# Mutating a minibinder against a DUF722 domain-containing protein

The target, a DUF722 domain-containing protein from Eubacteriales: MINEEVKEIEKALYKYSEISTKINFINKEIEILKNEYEGCRGITYNEKESATNKFNSSVENEVIYRERELLRLNRELNRVNRFKNIMELCINNLYGADKRVIELRYLTKEKLTWNQIATRVSYSEDYCRKNIRARAINKIIIFLKNSNLNIYKYI

The starting design, a 93-residue minibinder: SSELLPPLSSLYNMPKALKNSNLSPKAVVKEISDYLDDDIKGAKKGPKKNLKLLKKLFKKYAKEAKKKGGTKSDYLKAFKKALKEAIKEAKAN

Structure prediction before any mutation:
Amino acid sequence: MINEEVKEIEKALYKYSEISTKINFINKEIEILKNEYEGCRGITYNEKESATNKFNSSVENEVIYRERELLRLNRELNRVNRFKNIMELCINNLYGADKRVIELRYLTKEKLTWNQIATRVSYSEDYCRKNIRARAINKIIIFLKNSNLNIYKYI
Amino acid sequence: SSELLPPLSSLYNMPKALKNSNLSPKAVVKEISDYLDDDIKGAKKGPKKNLKLLKKLFKKYAKEAKKKGGTKSDYLKAFKKALKEAIKEAKAN
Repeated sequence: MINEEVKEIEKALYKYSEISTKINFINKEIEILKNEYEGCRGITYNEKESATNKFNSSVENEVIYRERELLRLNRELNRVNRFKNIMELCINNLYGADKRVIELRYLTKEKLTWNQIATRVSYSEDYCRKNIRARAINKIIIFLKNSNLNIYKYI
Repeated sequence: SSELLPPLSSLYNMPKALKNSNLSPKAVVKEISDYLDDDIKGAKKGPKKNLKLLKKLFKKYAKEAKKKGGTKSDYLKAFKKALKEAIKEAKAN
């Protein structure tokens, strides 16, 4: 097991713990842009111009900007959702103490210390930190390799 | 109840995870046995007894499951039965 792979999985686990908040934020930004489009204030400008008027170009630029931002946000949302789905497959491939230690260390809002985890799961602190963590992360690494899933493109 | 037995209670999700795996029936039995051996090494004294009982019960029911057809499903049902019984015994103590 390569130390860099372990670090990348740990980074992914921490990122996953915040993923629902990020998705909610992106969805709210999309809704704001959609509502701004519907509520876009074309004061009196839109109704008067018919040609190369600089004012009409300004309105067109606002629409183009808003559509480009919606596309960017939707692409980001898709990317974040793909990451979420991959991580959920990894986590659901875990069981027993492996899953419990990963949840308590990386996935809950209050990440527990190794001493706190050891108390909760009835293993020694060293066994949780060294043996269970390594076993759990190795299962994730193997799962990703066997499934031909590439997670670092989504980090 | 289940909070007093974290090593055992955390294993409830093992059958679903192994069912979804590509492991053969024999590989499932080996994985369960190897996993329990590892956990027994790391468990505190009280939970260690519970895990040893689970391993003993699983060996018994896996032998019966082999006679019944030895499918992956048979072995996972054997593990579920062993786990429920081990939890029941642990609660009685």

The site comprised a target loop carrying Tyr95 and Gly96, another running from Ser122 to Ser124, and nearby helices presenting Tyr127, Arg135 and Lys139. The binder met it mainly with its first two helices and the following loop.

All structures and binding outcomes were computed, not measured. Each candidate was made from the best design so far, the working design, and compared with it. Headings name binder residues.

## Valine in place of Ala17

With valine here, predicted binding improved. In the first helix, alanine had touched only target Tyr95, whereas valine also reached Asn93, probably filling the space better. Binder Asn13 gained a hydrogen bond to the target's Leu94 backbone, and binder Gly42 a backbone bond to Ser124. This became the working design.

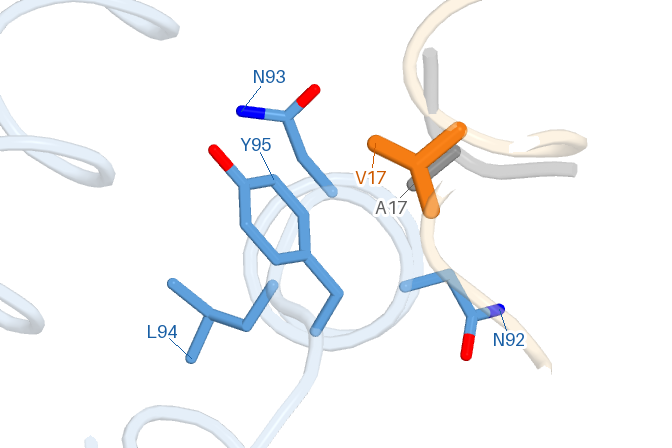
Valine in place of Ala17 near target Asn93 and Tyr95, with the old side chain gray, the new one orange and target residues blue. In every panel, a dashed line is a polar contact in that particular model; the description keeps to bonds found in a majority of the models.

## Tyrosine in place of Asn13

The takeaway for this tyrosine was a steep fall in predicted binding. Asn13, in the first helix, had hydrogen-bonded to the target backbone at Leu94 and Gly96 and rested against Tyr95. The candidate could not be placed reliably, suggesting that a bulky ring could not substitute for the compact amide.

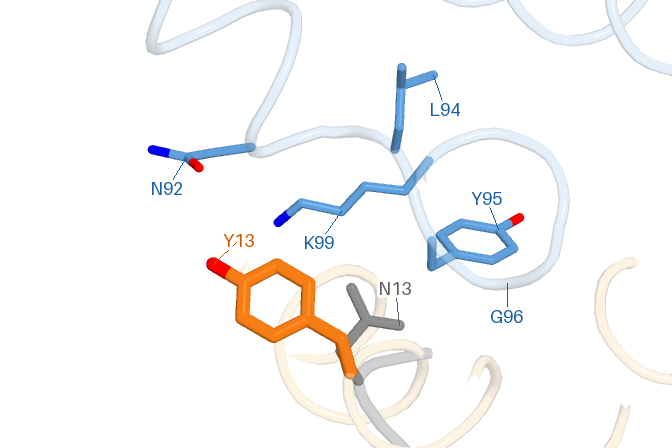
Tyrosine in place of Asn13 near target Leu94, Tyr95 and Gly96.

## Lysine in place of Glu3, leucine in place of Asp39

Computed affinity for this pair stayed about level, and neither was kept. In the second helix, leucine preserved Asp39's packing against target Tyr123 but lost its hydrogen bond there and its salt bridge to Arg135. Lys3 added a backbone hydrogen bond to target Ser122, while binder Tyr35 and Gly42 each lost a bond. Gains may have offset losses.

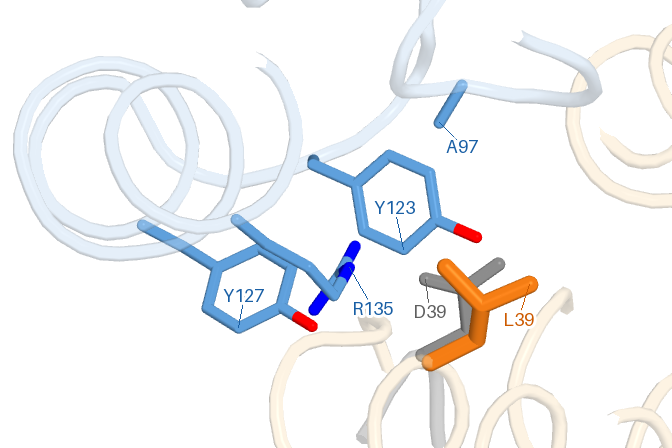
Leucine in place of Asp39 near target Tyr123 and Arg135.

## Glutamine in place of Val17, tyrosine in place of Gly42

The bottom line was far poorer predicted binding, with no dependable pose. Glutamine put a polar group where valine had packed against target Asn93 and Tyr95. Tyrosine added bulk at the end of the second helix, where the backbone had bonded to target Ser124. Either could have been responsible.

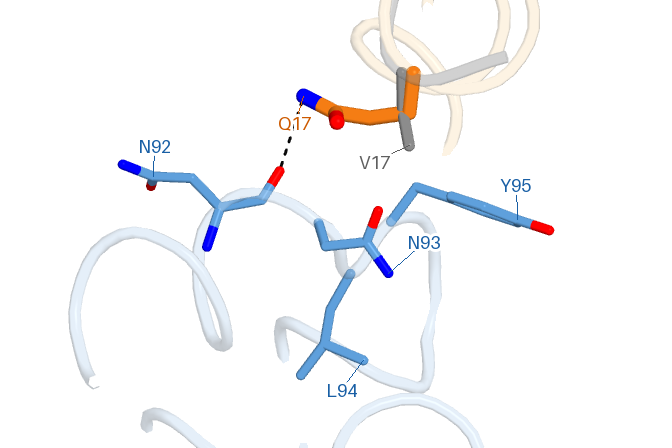
Glutamine in place of Val17 near target Asn93 and Tyr95.

## Tyrosine in place of Met14, threonine in place of Ala43 and Leu51

For modelled binding, these mutations were severely detrimental. Met14 had lain against target Tyr95 and the loop residue Ala43 against Tyr123, which Leu51 in the third helix only grazed. No convincing complex emerged, and with both tyrosine patches altered, the cause was unclear.

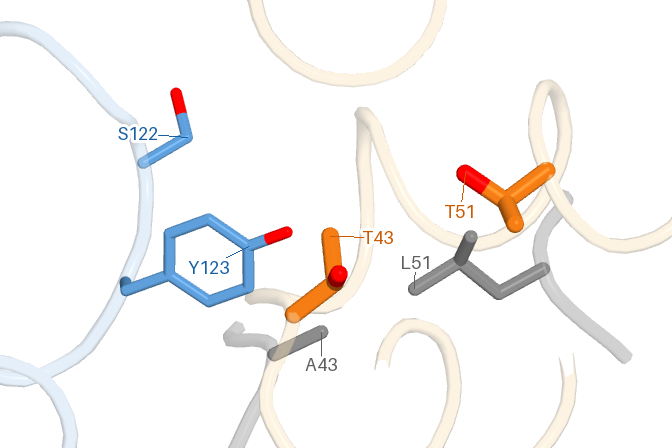
Threonine in place of Ala43 and Leu51 near target Ser122 and Tyr123.

## Leucine in place of Ala43

The leucine candidate roughly matched the working design in predicted affinity and was not adopted. The larger side chain reached target Ser122 as well as Tyr123. However, binder Pro6 lost contact with target Val121, and binder Tyr35 lost bonds to the target backbone, perhaps cancelling the gain.

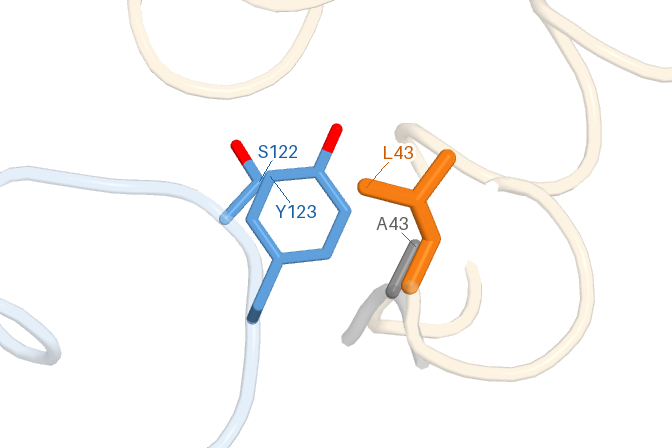
Leucine in place of Ala43 near target Ser122 and Tyr123.

## Tyrosine in place of Met14

With this tyrosine alone, the predicted result was a large loss of binding. No reliable pose remained, so this mutation could have accounted for the earlier triple's decline. Flexible methionine presumably fitted against target Tyr95 in a way a rigid ring could not.

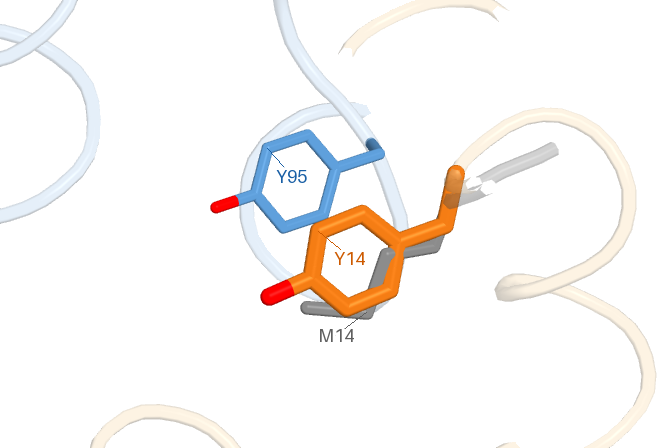
Tyrosine in place of Met14 beside target Tyr95.

## Tyrosine in place of Asp39

Here, predicted binding deteriorated. Tyrosine touched target Ala97 and Tyr123 and hydrogen-bonded to the Ala97 backbone, but gave up the Arg135 salt bridge. Binder Tyr35 and Gly42 also lost bonds. Since the leucine candidate had held steady without that bridge, ring bulk may have mattered more than charge.

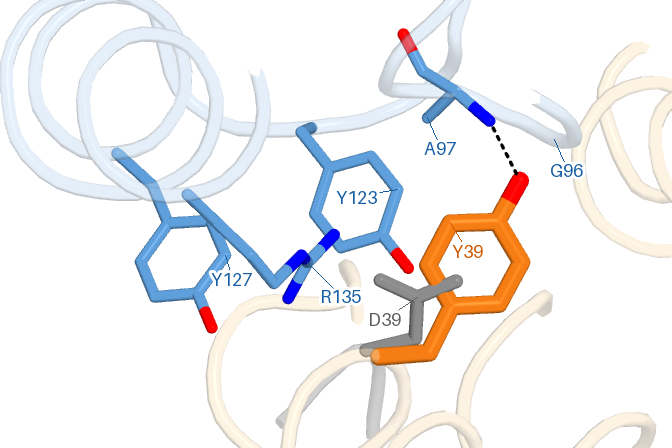
Tyrosine in place of Asp39 near target Ala97, Tyr123 and Arg135.

## Lysine in place of Leu11, phenylalanine in place of Tyr35, isoleucine in place of Leu51

Computed affinity dropped sharply, and the candidate could not be docked with confidence. Phenylalanine removed the hydroxyl from second-helix Tyr35, which had hydrogen-bonded to target Arg135 and the backbone of Tyr95, Ala97 and Asp98. Lysine added charge near target Gly96, while position 51 had hardly touched Tyr123. No single cause was isolated.

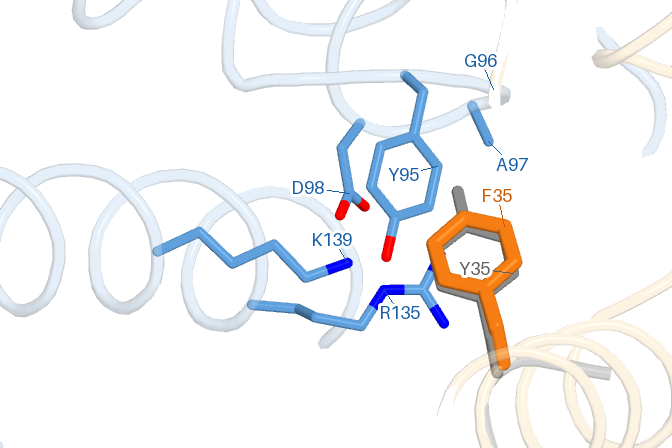
Phenylalanine in place of Tyr35 near target Tyr95, Ala97, Asp98 and Arg135.

## Glutamate in place of Leu11, phenylalanine in place of Met14

The verdict was much poorer predicted binding, without a credible pose. Another ring at position 14, facing target Tyr95, echoed the tyrosine result. Replacing the leucine that brushed target Gly96 with a charged residue may also have contributed.

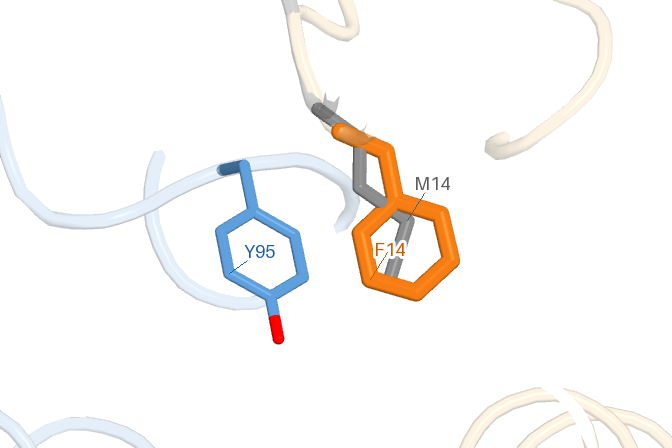
Phenylalanine in place of Met14 beside target Tyr95.

## Threonine in place of Glu3, alanine in place of Ser10, tryptophan in place of Asn13

These mutations were predicted to be highly detrimental, and the pose became uncertain. Glu3 had made no consistent contact, and Ser10 had bonded to target Gly96 through its backbone, which alanine could also do. Tryptophan was the likeliest cause, given the earlier result with tyrosine at position 13.

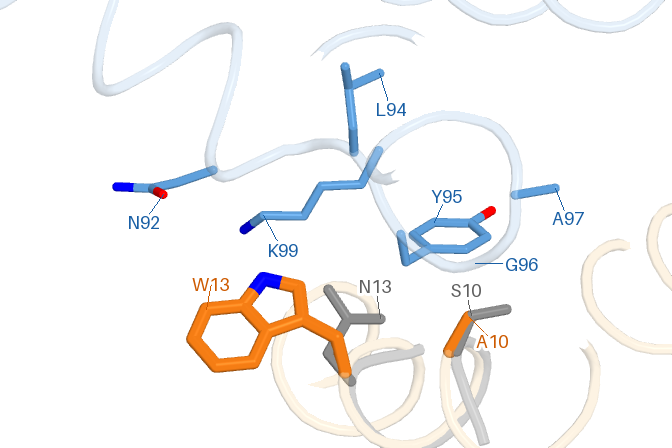
Tryptophan in place of Asn13 and alanine in place of Ser10 near target Leu94, Tyr95 and Gly96.

## Alanine in place of Ser10 and Pro47, asparagine in place of Tyr35

This candidate's predicted affinity rose, and it became the working design. Ala10 kept the backbone bond to target Gly96. Asn35 gave up tyrosine's hydrogen bonds and only skimmed target Tyr95 and Arg135, while Ala47, in the third helix, nearly lost contact with target Ser122.

Binder Asp38 lost its salt bridge to target Arg135, but Asp39 gained hydrogen bonds to target Tyr127, and Leu51 settled against target Tyr123. Smaller side chains may have allowed a better fit, though no mutation could be credited individually.

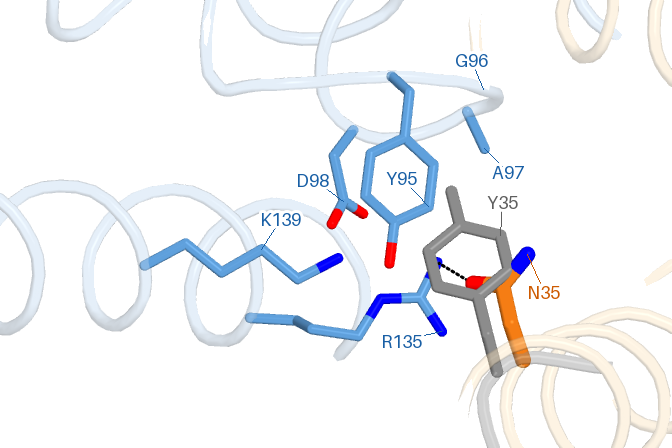
Asparagine in place of Tyr35 near target Tyr95, Asp98 and Arg135.

## Leucine in place of Asn13, valine in place of Glu31, isoleucine in place of Asp39

With these mutations, the model predicted a major loss of binding and offered no trustworthy pose. Hydrophobic side chains could not reproduce Asn13's bonds to the target backbone, Glu31's to target Tyr95 and Lys139, or Asp39's side-chain bonds to target Tyr123, Tyr127 and Arg135. Their separate costs remained unknown.

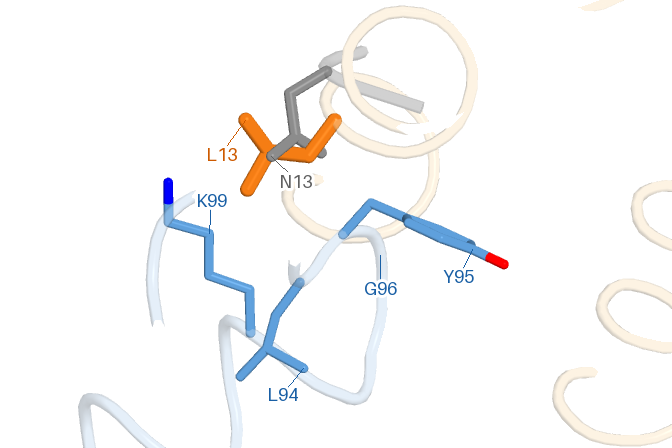
Leucine in place of Asn13, laid onto the earlier design's pose, near target Leu94, Tyr95 and Gly96.

## Glutamate in place of Ala10, serine in place of Val17, valine in place of Lys44

The takeaway was much weaker predicted binding. Glu10 added a salt bridge to target Arg100, and Val44 kept the loop's contacts with target Ser122 and Tyr123. But Ser17 no longer reached target Asn93, binder Asn13 lost its bond to Leu94, and binder Leu51 left Tyr123. Undoing valine's packing at position 17 plausibly contributed, though these losses did not clearly explain so large a decline.

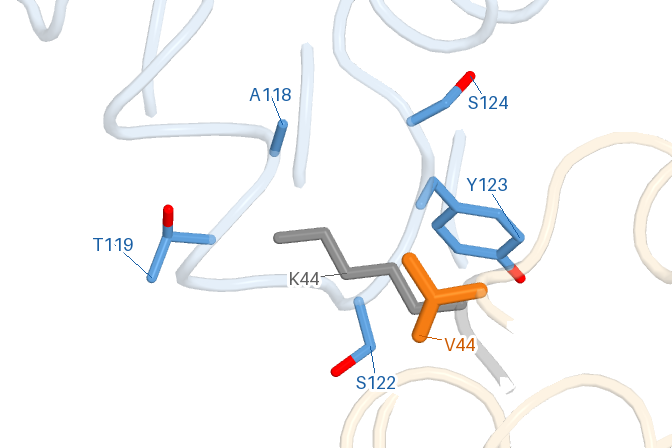
Valine in place of Lys44 near target Ser122 and Tyr123.

## Valine in place of Gly42

Computed affinity fell far below the working design's, with no secure pose. Glycine had bonded backbone to backbone with target Ser124. A branched side chain probably obstructed that approach or strained the helix end, which could also explain the earlier Tyr42 candidate.

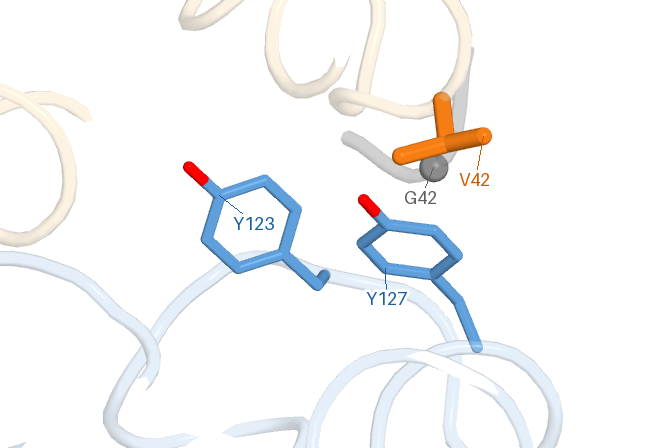
Valine in place of Gly42 near target Tyr123 and Tyr127.

## Glutamine in place of Asp38, glutamate in place of Asp39

The bottom line for this pair was far poorer predicted binding. Gln38 gained a hydrogen bond to target Arg135. Glu39 bonded to target Tyr123 and the Ala97 backbone but lost Tyr127 and the Arg135 salt bridge. Binder Glu31 also lost its bridge to target Lys139, and binder Asn13 its bond to Gly96. The longer side chains may have shifted the whole interface.

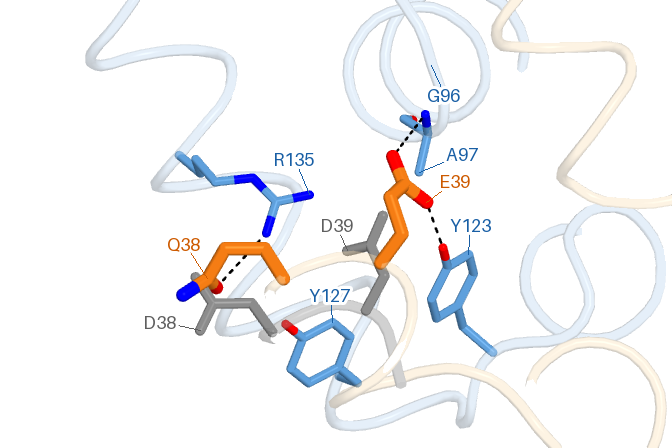
Glutamate in place of Asp39 and glutamine in place of Asp38 near target Ala97, Tyr123, Tyr127 and Arg135.

## Alanine in place of Pro6, methionine in place of Leu11

For predicted binding, these first-helix mutations were beneficial, and both were kept. Ala6 rested on target Val121 as proline had, and Met11, like leucine, only brushed target Gly96. Binder Glu3 gained a backbone hydrogen bond to target Ser122, but the contacts otherwise explained little.

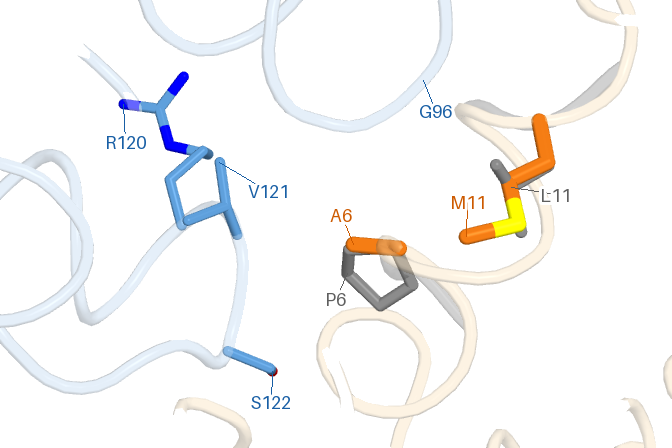
Alanine in place of Pro6 and methionine in place of Leu11 near target Gly96 and Val121.

## The final design

That candidate was the best overall: SSELLAPLSAMYNMPKVLKNSNLSPKAVVKEISDNLDDDIKGAKKGAKKNLKLLKKLFKKYAKEAKKKGGTKSDYLKAFKKALKEAIKEAKAN

It carried Ala6, Ala10, Met11, Val17, Asn35 and Ala47. Its interface was modelled with confidence, and its predicted binding was far better than the starting design's.

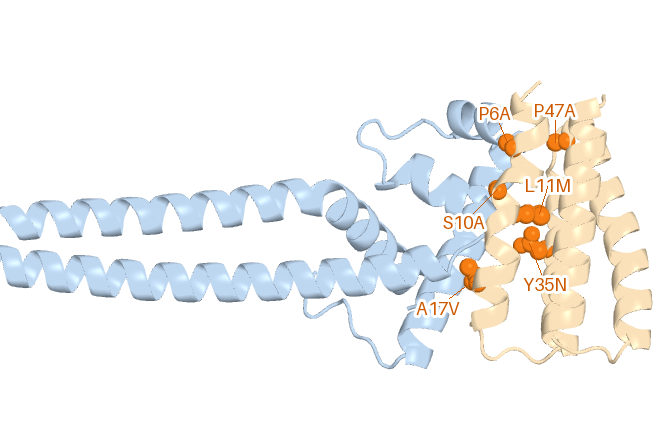
The final complex, with the target pale blue, the binder pale orange and side chains that differ from the start as orange spheres.

## What this target wants from a binder

Around target Tyr95, the predictions favored nonaromatic hydrophobic packing from binder Met14, Val17 and Leu18. Alongside it, Asn13 and the Ala10 backbone bonded to the target's main chain, and Glu31 reached target Tyr95 and Lys139.

Around target Tyr123, they favored a short acid at binder position 39, bonding to Tyr123, Tyr127 and Arg135, although leucine was tolerated in an earlier pairing. Glycine suited position 42, with packing from binder Pro7, Ala43, Lys44 and Leu51.

They argued against aromatic rings at binder positions 13, 14 and 39, added bulk at 42, and lengthening 38 and 39 together. Charges at 11 and polar residues at 17 fared badly too, but were tested only in combinations. Fit appeared to matter more than extra contacts, since a candidate that shed Tyr35's hydrogen bonds still improved in predicted binding.